The target is a reactive intermediate/imine deaminase from Actinomycetes, and the sequence used here may be just one domain of the protein.

Target sequence: MEKLTSNELPRPAGPYSHVVVANGFAFTAGFGPHDPVTGELPDGIEAQTEAVIRNVERALAAVNLDLSSVVKVTAHLADLADFAAYNRVYERMFPAPYPVRTTVGSQLSGFLVEIDVVAALPQ

The site centers on a helix end and the loop that follows it, target residues A61 to D66. Around these lie the target's E2, E8 and V21 and its C-terminal tail, L121 to Q123. The binder is a nanobody, which meets this surface mostly through CDR2 and CDR3.

Starting nanobody: QVQLVESGGGLVQAEGSLRLSCLVSGDVLRNAGAGWYRQAPGKQREFVARILISGFIEYADSVRGRFTISKDNSKKTLYLQMGSLQPEDTAVYYCRLVYRGLYWGQGTQVTVSS

Predicted starting complex, target first:
Amino acid sequence: MEKLTSNELPRPAGPYSHVVVANGFAFTAGFGPHDPVTGELPDGIEAQTEAVIRNVERALAAVNLDLSSVVKVTAHLADLADFAAYNRVYERMFPAPYPVRTTVGSQLSGFLVEIDVVAALPQ
Amino acid sequence: QVQLVESGGGLVQAEGSLRLSCLVSGDVLRNAGAGWYRQAPGKQREFVARILISGFIEYADSVRGRFTISKDNSKKTLYLQMGSLQPEDTAVYYCRLVYRGLYWGQGTQVTVSS
């Protein structure tokens, strides 16, 4: 089991790892849409969804994986009225065949979307 | 399990070139994620170049345009071609493989003199 942080990602906002590898899976932290260098947030749900998925990609790349490795996605939206716009960006960025997914409404601190994933290592 | 053996390091003058090799045991390189990292004295290990599981290639900004990562599945070898070497490239270079788990080689020293 390995617990990793990467300087390619936004600095953790608390006591957690960016990625944990265990038993043939990689588990990511939840990522908001923060720029990894500036911490800035883009405006609007579509730009924020893209930024979140880019942070997920950076986390996966730290263990040489990409979105095609993802088996499970958990997404949190500040407002479920944004589902269609979030889903449009998600469909553009994730390759088919798609992972399993749960999307829920959640109270988020200052941004519109947060995503964590589980990915499978090659076998 | 999977073993990684790096070679090709050494002493080279600035602006010179080296080619690093990482021999991978078994027939696993074809389907693995792979990459090179380096660690200079007193610094943290840093990313240099990687091939993602999809085949997409990424480079650290400090080496883009000077280094090339490649693999030869028939020879079970991951390569790092290093050109236009500078003293700042001096480090121990480590091969990394992602296949059922995370693997590191023991490293090969690269020293670039002025």

Residues are numbered sequentially along each chain, without an antibody numbering scheme. All structures and binding effects here come from computed models of the complex, not from measurement. Each mutant carries substitutions in the nanobody and is compared with the parent, the best design up to that point.

## Mutant 1: R50L

R50L, in CDR2, is predicted to be very harmful. In the parent, R50 forms a salt bridge with target E8, hydrogen-bonds to the backbone of target A61 and rests against that alanine. Leucine is shorter and uncharged, and its side chain cannot donate a hydrogen bond. The mutant has no reliable docked position, which suggests that arginine's polar contacts help anchor the complex.

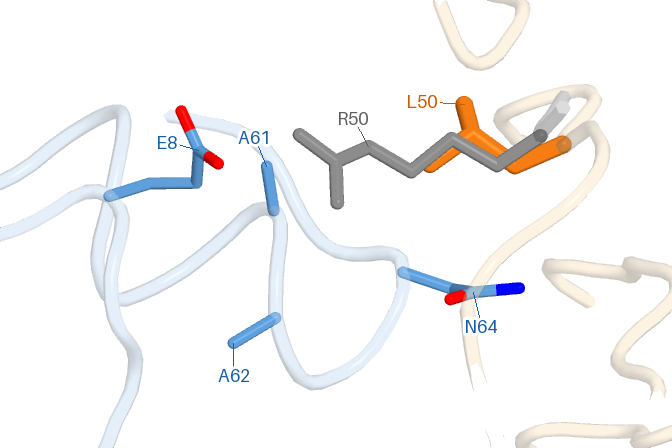
R50L is shown near target E8, A61, A62 and N64, with the old side chain in gray, the new one in orange and target residues in blue. In every panel, a dashed line is a polar contact in that particular model; a bond that most other predictions lack is treated as absent in the text.

## Mutant 2: I51Q+I53E

The CDR2 pair I51Q+I53E is expected to reduce affinity sharply. The parent's I51 only grazes target N64, but I53 makes a backbone-to-backbone hydrogen bond with N64 and lies against target L65 and P122. The mutant cannot be placed with confidence. A charged glutamate probably suits that nonpolar patch poorly, although I51Q may share the blame.

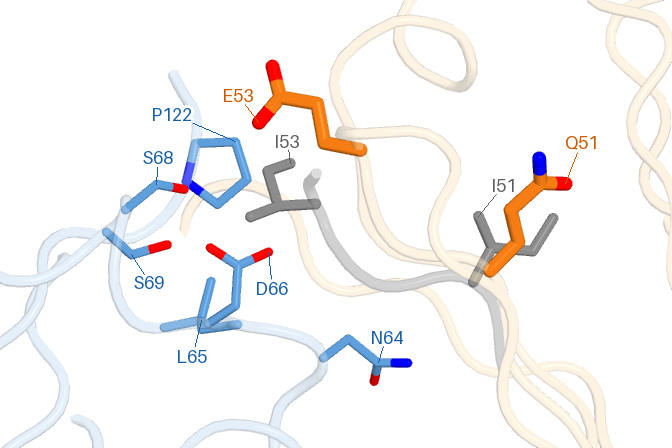
I51Q+I53E is laid onto the parent's pose, with target N64, L65, D66, S68, S69 and P122 drawn.

## Mutant 3: E58N+Y99W

E58N+Y99W is predicted to be helpful. In CDR2, position 58 only brushes target A61, before and after. In CDR3, tryptophan lies against target P122 and Q123 as tyrosine did, and elsewhere the backbone of binder I51 gains a hydrogen bond to target N64.

The larger ring may cover the tail better, and removing a negative charge may help near an acidic site, but the effects cannot be separated. This mutant becomes the parent.

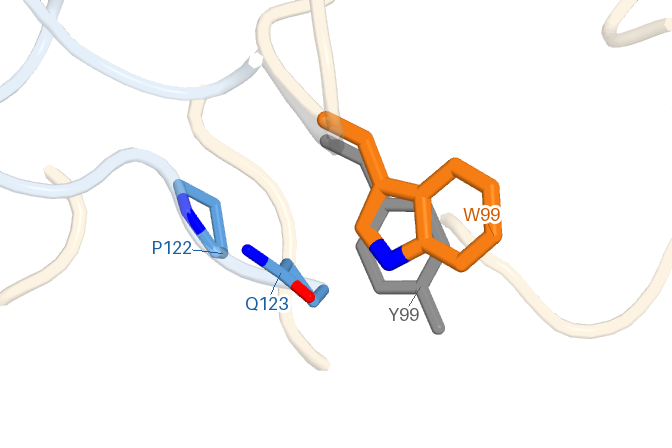
Y99W is shown beside target P122 and Q123.

## Mutant 4: F56K

F56K is predicted to be harmless, leaving binding about the same. Neither phenylalanine nor lysine at this CDR2 position keeps steady contact with the target, which probably explains why so large a chemical change is tolerated. The bond from binder I51 to target N64 disappears at no evident cost. The parent stays as it is.

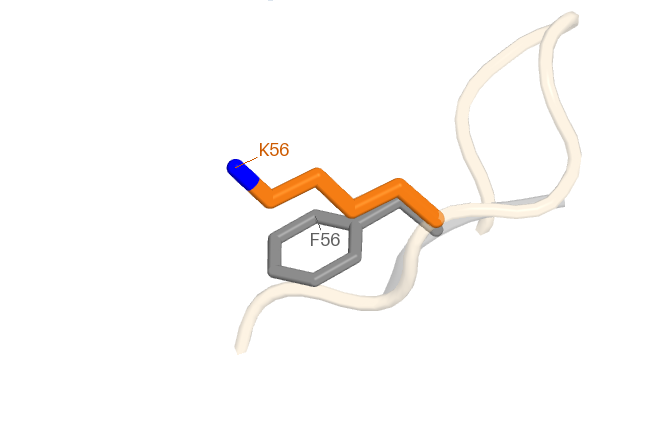
F56K is shown with no target residue close enough to draw.

## Mutant 5: F56K+L102I

Combining F56K with L102I is expected to enhance affinity. K56 again makes no steady contact, and the I51 bond is again absent. In CDR3, L102 touched target E2, V21 and V63, while isoleucine keeps only E2 and V21.

Since F56K alone was neutral in the same parent, L102I is the likely source of the gain. Its branching close to the backbone may fit or steady the loop better, but the contacts do not show why. Both substitutions are carried forward.

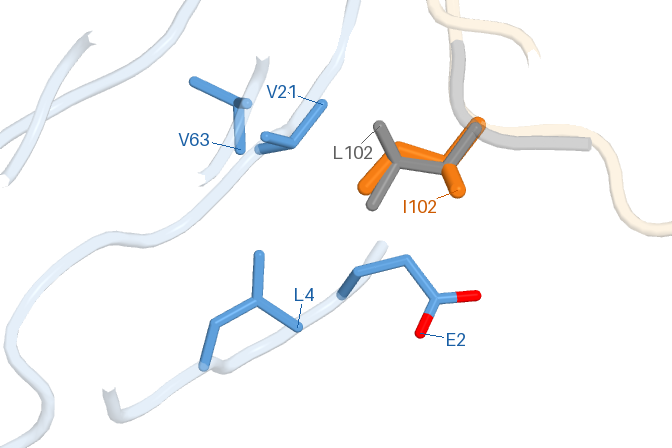
L102I is shown among target E2, L4, V21 and V63.

## Mutant 6: I53S

I53S is predicted to be harmful. Serine keeps this CDR2 position's backbone hydrogen bond with target N64, and binder I51 regains its own, but the packing against target L65 and P122 is gone. The loss of nonpolar surface is the likely cause, in keeping with the earlier mutant that contained I53E. The parent retains isoleucine.

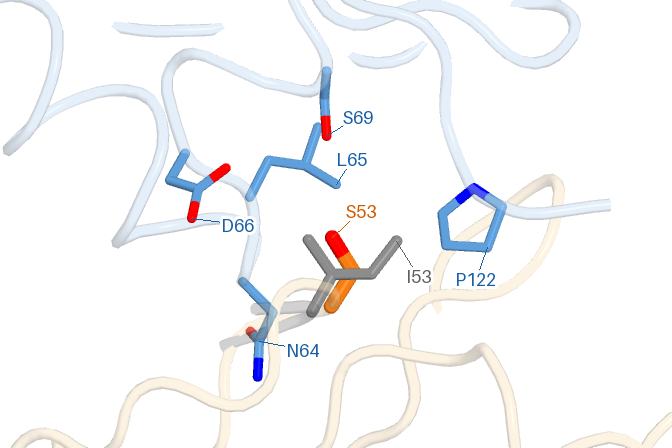
I53S is shown with target N64, L65, D66, S69 and P122.

## Mutant 7: V28I

In CDR1, V28I is predicted to be helpful. Neither side chain touches the target steadily, so direct contact does not explain the gain. The extra carbon may influence how the loop sits. The bond from binder I51 to target N64 returns, but it has come and gone without tracking the outcomes and is weak evidence of a cause. V28I joins the parent.

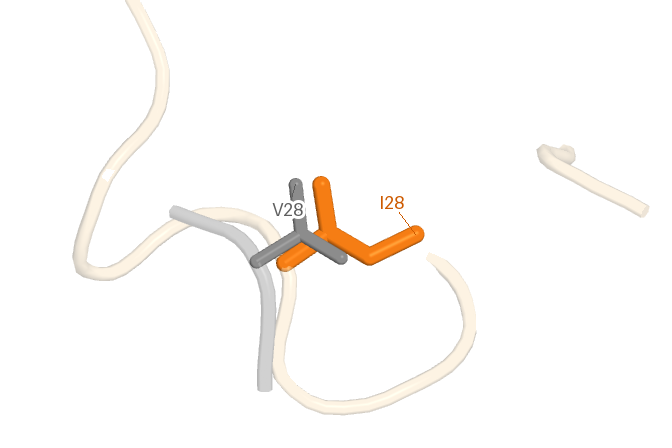
V28I is shown, with no target residue near enough to appear.

## Mutant 8: R50E+N58P

A large drop in affinity is expected for R50E+N58P, and the models find no dependable pose. Glutamate removes binder R50's salt bridge and would bring a negative charge toward target E8. Proline replaces a residue that only skims target A61, but it could distort the CDR2 backbone. Losing R50 is probably enough, given R50L, though a cost from proline cannot be excluded.

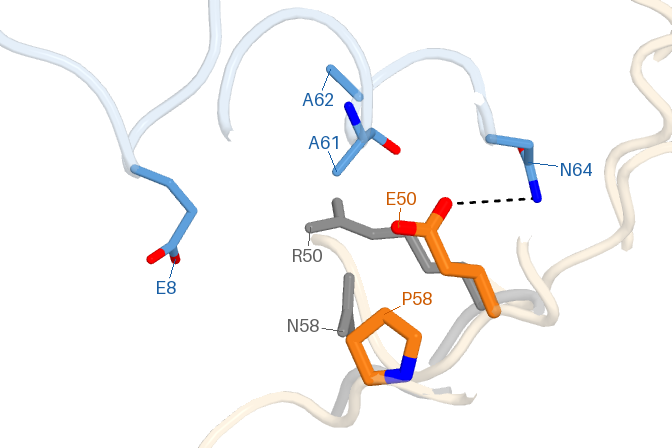
R50E+N58P is shown with target E8, A61, A62 and N64.

## Mutant 9: S54D+N58D

S54D+N58D, both in CDR2, is expected to reduce affinity. The parent's S54 hydrogen-bonds to target D66. Aspartate still touches D66, but loses that bond and sets one negative charge beside another. Position 58 remains in only faint contact with target A61. Repulsion at position 54 is the most direct explanation, although neither substitution is tested alone.

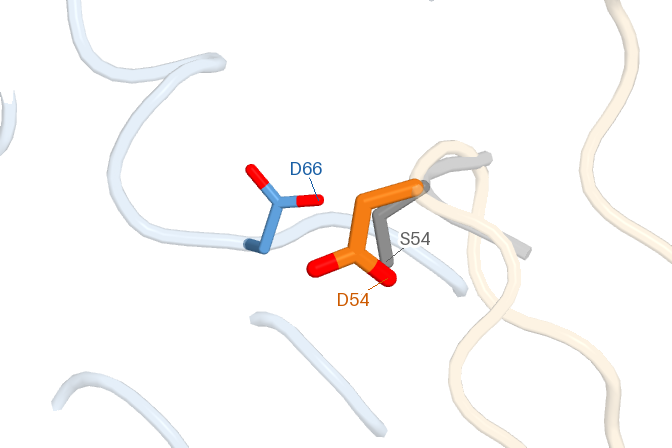
S54D is shown next to target D66.

## Mutant 10: L52Q

L52Q is predicted to be harmless, with no clear gain. Like leucine, glutamine at this CDR2 position rests against target A61 and N64, and it adds hydrogen bonds to target D66 and the backbone of target L65. Binder S54 also gains packing and a backbone hydrogen bond with D66.

Polar groups must give up water to bond with each other, which may cancel the benefit here. The parent keeps leucine.

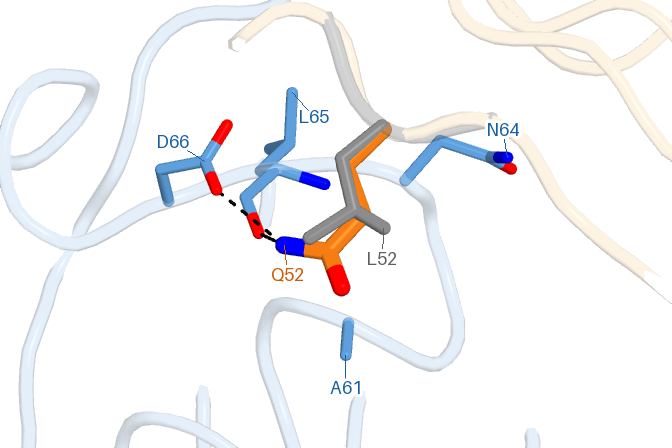
L52Q is shown with target A61, N64, L65 and D66.

## Mutant 11: V98Y+I102Y

The CDR3 substitutions V98Y+I102Y are predicted to be very harmful. The parent's V98 nestles against target V63, N64 and L121. Y98 keeps V63 and L121, but leaves N64, reaches V21 and hydrogen-bonds to E2. Y102 gives up target V21, touches M1 and E2, and bonds to the M1 backbone. Binder R96 gains a salt bridge with target E2.

Meanwhile, binder A34 and I51 lose their backbone bonds to target N64, and R96 loses its bond to the target A62 backbone. The bulky rings appear to shift the nanobody toward the target's N-terminus, at the expense of central contacts.

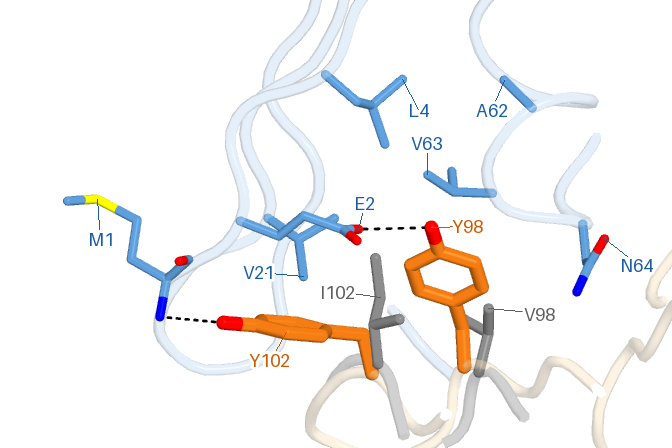
V98Y+I102Y is shown with target M1, E2, L4, V21, A62, V63 and N64.

## Mutant 12: R50W+R100F

R50W+R100F is expected to reduce affinity greatly, and no convincing pose emerges. Tryptophan cannot replace binder R50's salt bridge with target E8. In CDR3, the parent's R100 touches target Q123 and makes a backbone-to-backbone hydrogen bond with P122, which phenylalanine could in principle keep. Because losing R50 is already costly by itself, this mutant says little about position 100.

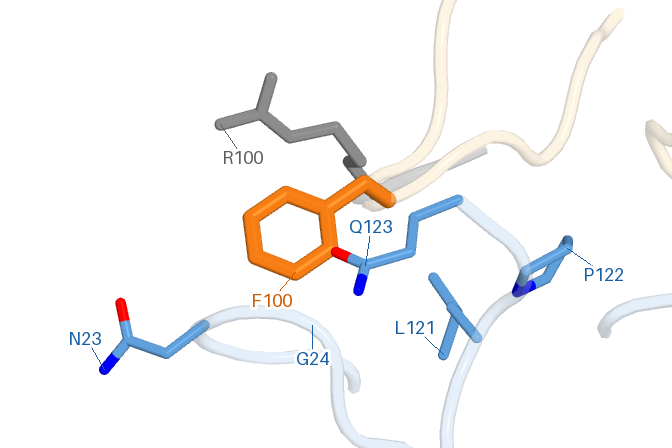
R100F is shown with target N23, G24, L121, P122 and Q123.

## Mutant 13: R96K

Affinity is expected to fall with R96K, in CDR3. Lysine keeps the positive charge and, like the parent's arginine, hydrogen-bonds to target N64 and the backbone of target A62. Elsewhere, binder I51 loses its bond to N64, while binder S54 gains a backbone bond to target D66. These changes do not clearly explain the result. Arginine's broad, flat guanidinium group may bridge its partners with better geometry.

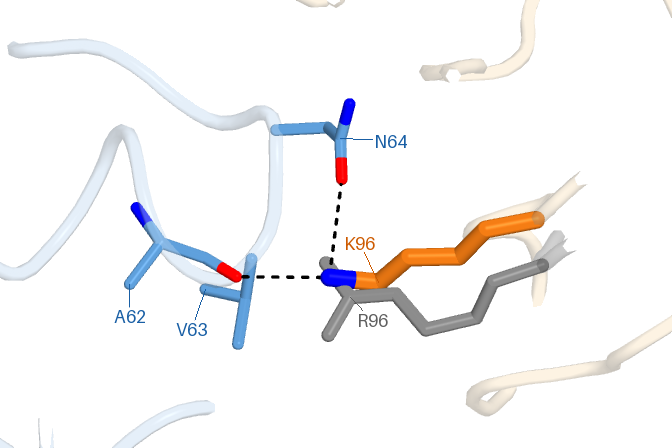
R96K is shown beside target A62, V63 and N64.

## Mutant 14: R50Y+W99A

R50Y+W99A is predicted to be severely harmful, leaving the binding position uncertain. Tyrosine can donate a hydrogen bond but has no positive charge to pair with target E8. Alanine removes the ring that lay against target P122 and Q123. Both losses may matter, but the result resembles every other replacement of binder R50, so it does not establish the value of W99.

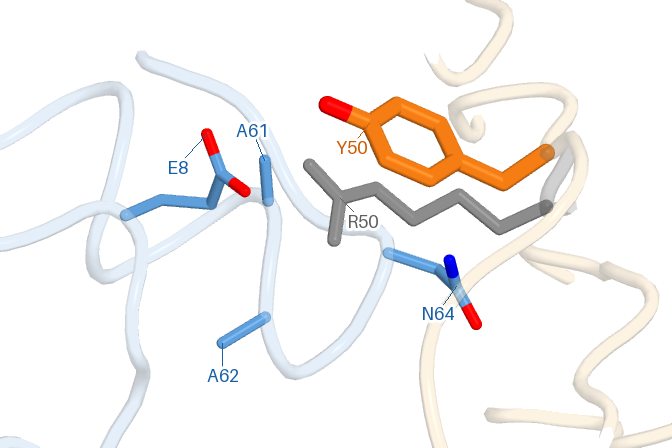
R50Y is shown with target E8, A61, A62 and N64.

## Mutant 15: R96Y+V98H

For R96Y+V98H, the models predict a very harmful effect. Y96 touches and hydrogen-bonds to target N64, but lacks arginine's bond to the target A62 backbone. H98 stays against target V63 and L121 and bonds to N64 and the V63 backbone.

The backbone bonds to N64 from binder A34 and I51 vanish, and one from binder G33 appears. The rings seem to rearrange the fit around N64, though their separate effects are unknown.

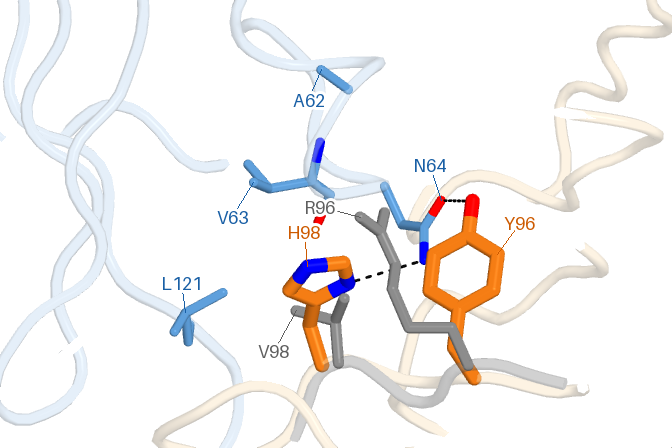
R96Y+V98H is shown with target A62, V63, N64 and L121.

## Mutant 16: A34I

A34I, in CDR1, is predicted to be harmless and to leave affinity essentially unchanged. This position hydrogen-bonds to target N64 through its backbone, which isoleucine does just as alanine did. The larger side chain adds no target contact, a likely reason for the neutral result. Alanine stays in the parent.

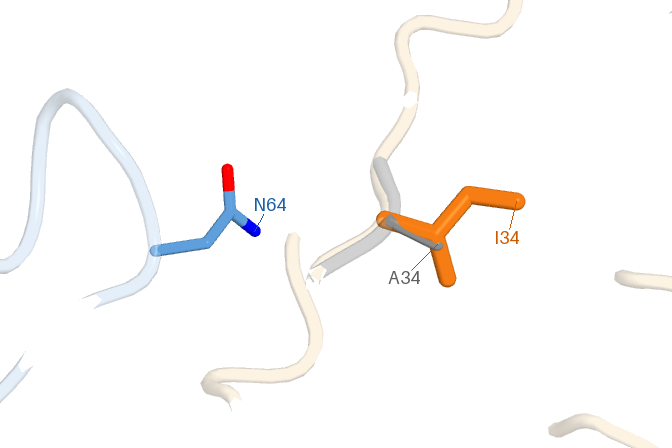
A34I is shown near target N64.

## Mutant 17: I102D

I102D is expected to reduce affinity substantially. The parent's isoleucine lies against target E2 and V21, whereas aspartate loses that packing and puts a negative charge close to E2. Binder A34, I51 and R96 all lose their hydrogen bonds to target N64, and S54 gains only a backbone bond to target D66. Repulsion and lost nonpolar contact probably unsettle the center of the interface together.

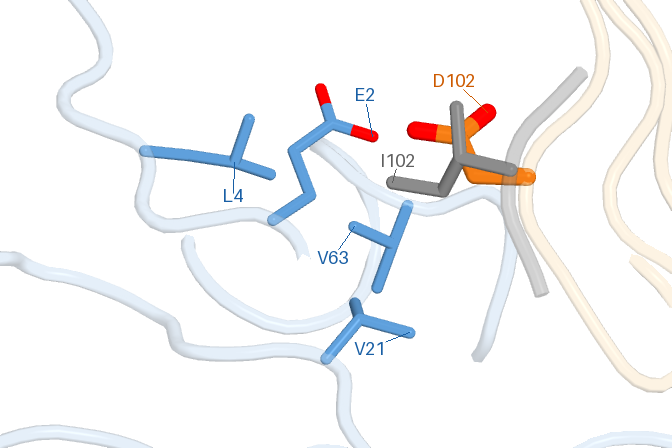
I102D is shown with target E2, L4, V21 and V63.

## The final design and what the target favors

The best design overall is mutant 7, which carries V28I+F56K+E58N+Y99W+L102I. It has a confidently modelled interface and is predicted to bind far better than the starting nanobody.

Final nanobody: QVQLVESGGGLVQAEGSLRLSCLVSGDILRNAGAGWYRQAPGKQREFVARILISGKINYADSVRGRFTISKDNSKKTLYLQMGSLQPEDTAVYYCRLVWRGIYWGQGTQVTVSS

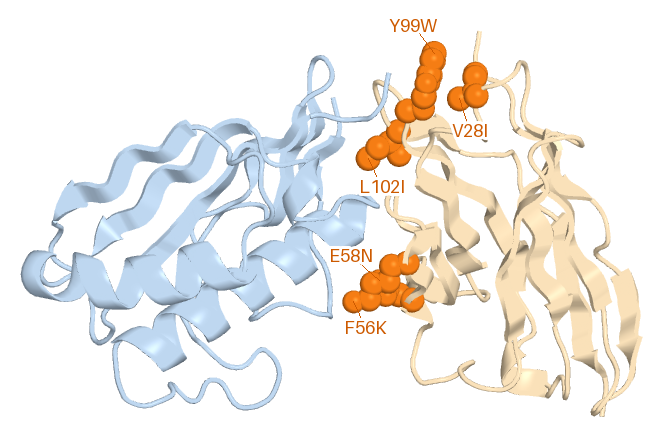
The whole final complex is shown with the target in pale blue, the binder in pale orange and the side chains that differ from the start as orange spheres.

The predictions favor a binder built around target N64, which hydrogen-bonds with the backbones of binder A34, I51 and I53 and with binder R96. Arginine is preferred at binder position 50, where it pairs with target E8, and at 96, where it reaches the target A62 backbone and even lysine falls short. Serine at 54 suits target D66.

Around these polar contacts, the models favor nonpolar side chains of fitting size: isoleucine at binder position 53 against target L65 and P122, a compact valine at 98 against V63 and L121, and isoleucine at 102 against V21. Binder W99 and R100 hold the target's tail, though neither is tested alone. Positions 34, 52 and 56 each tolerate the substitution tried, and isoleucine is favored at 28 for reasons the contacts do not reveal.

The predictions argue against replacing binder R50, making position 53 small or polar, placing acidic side chains near target E2, E8 or D66, and combining aromatic rings at binder position 98 and its neighbors 96 or 102. New hydrogen bonds alone do not bring a predicted gain, especially when they displace the existing ones around target N64.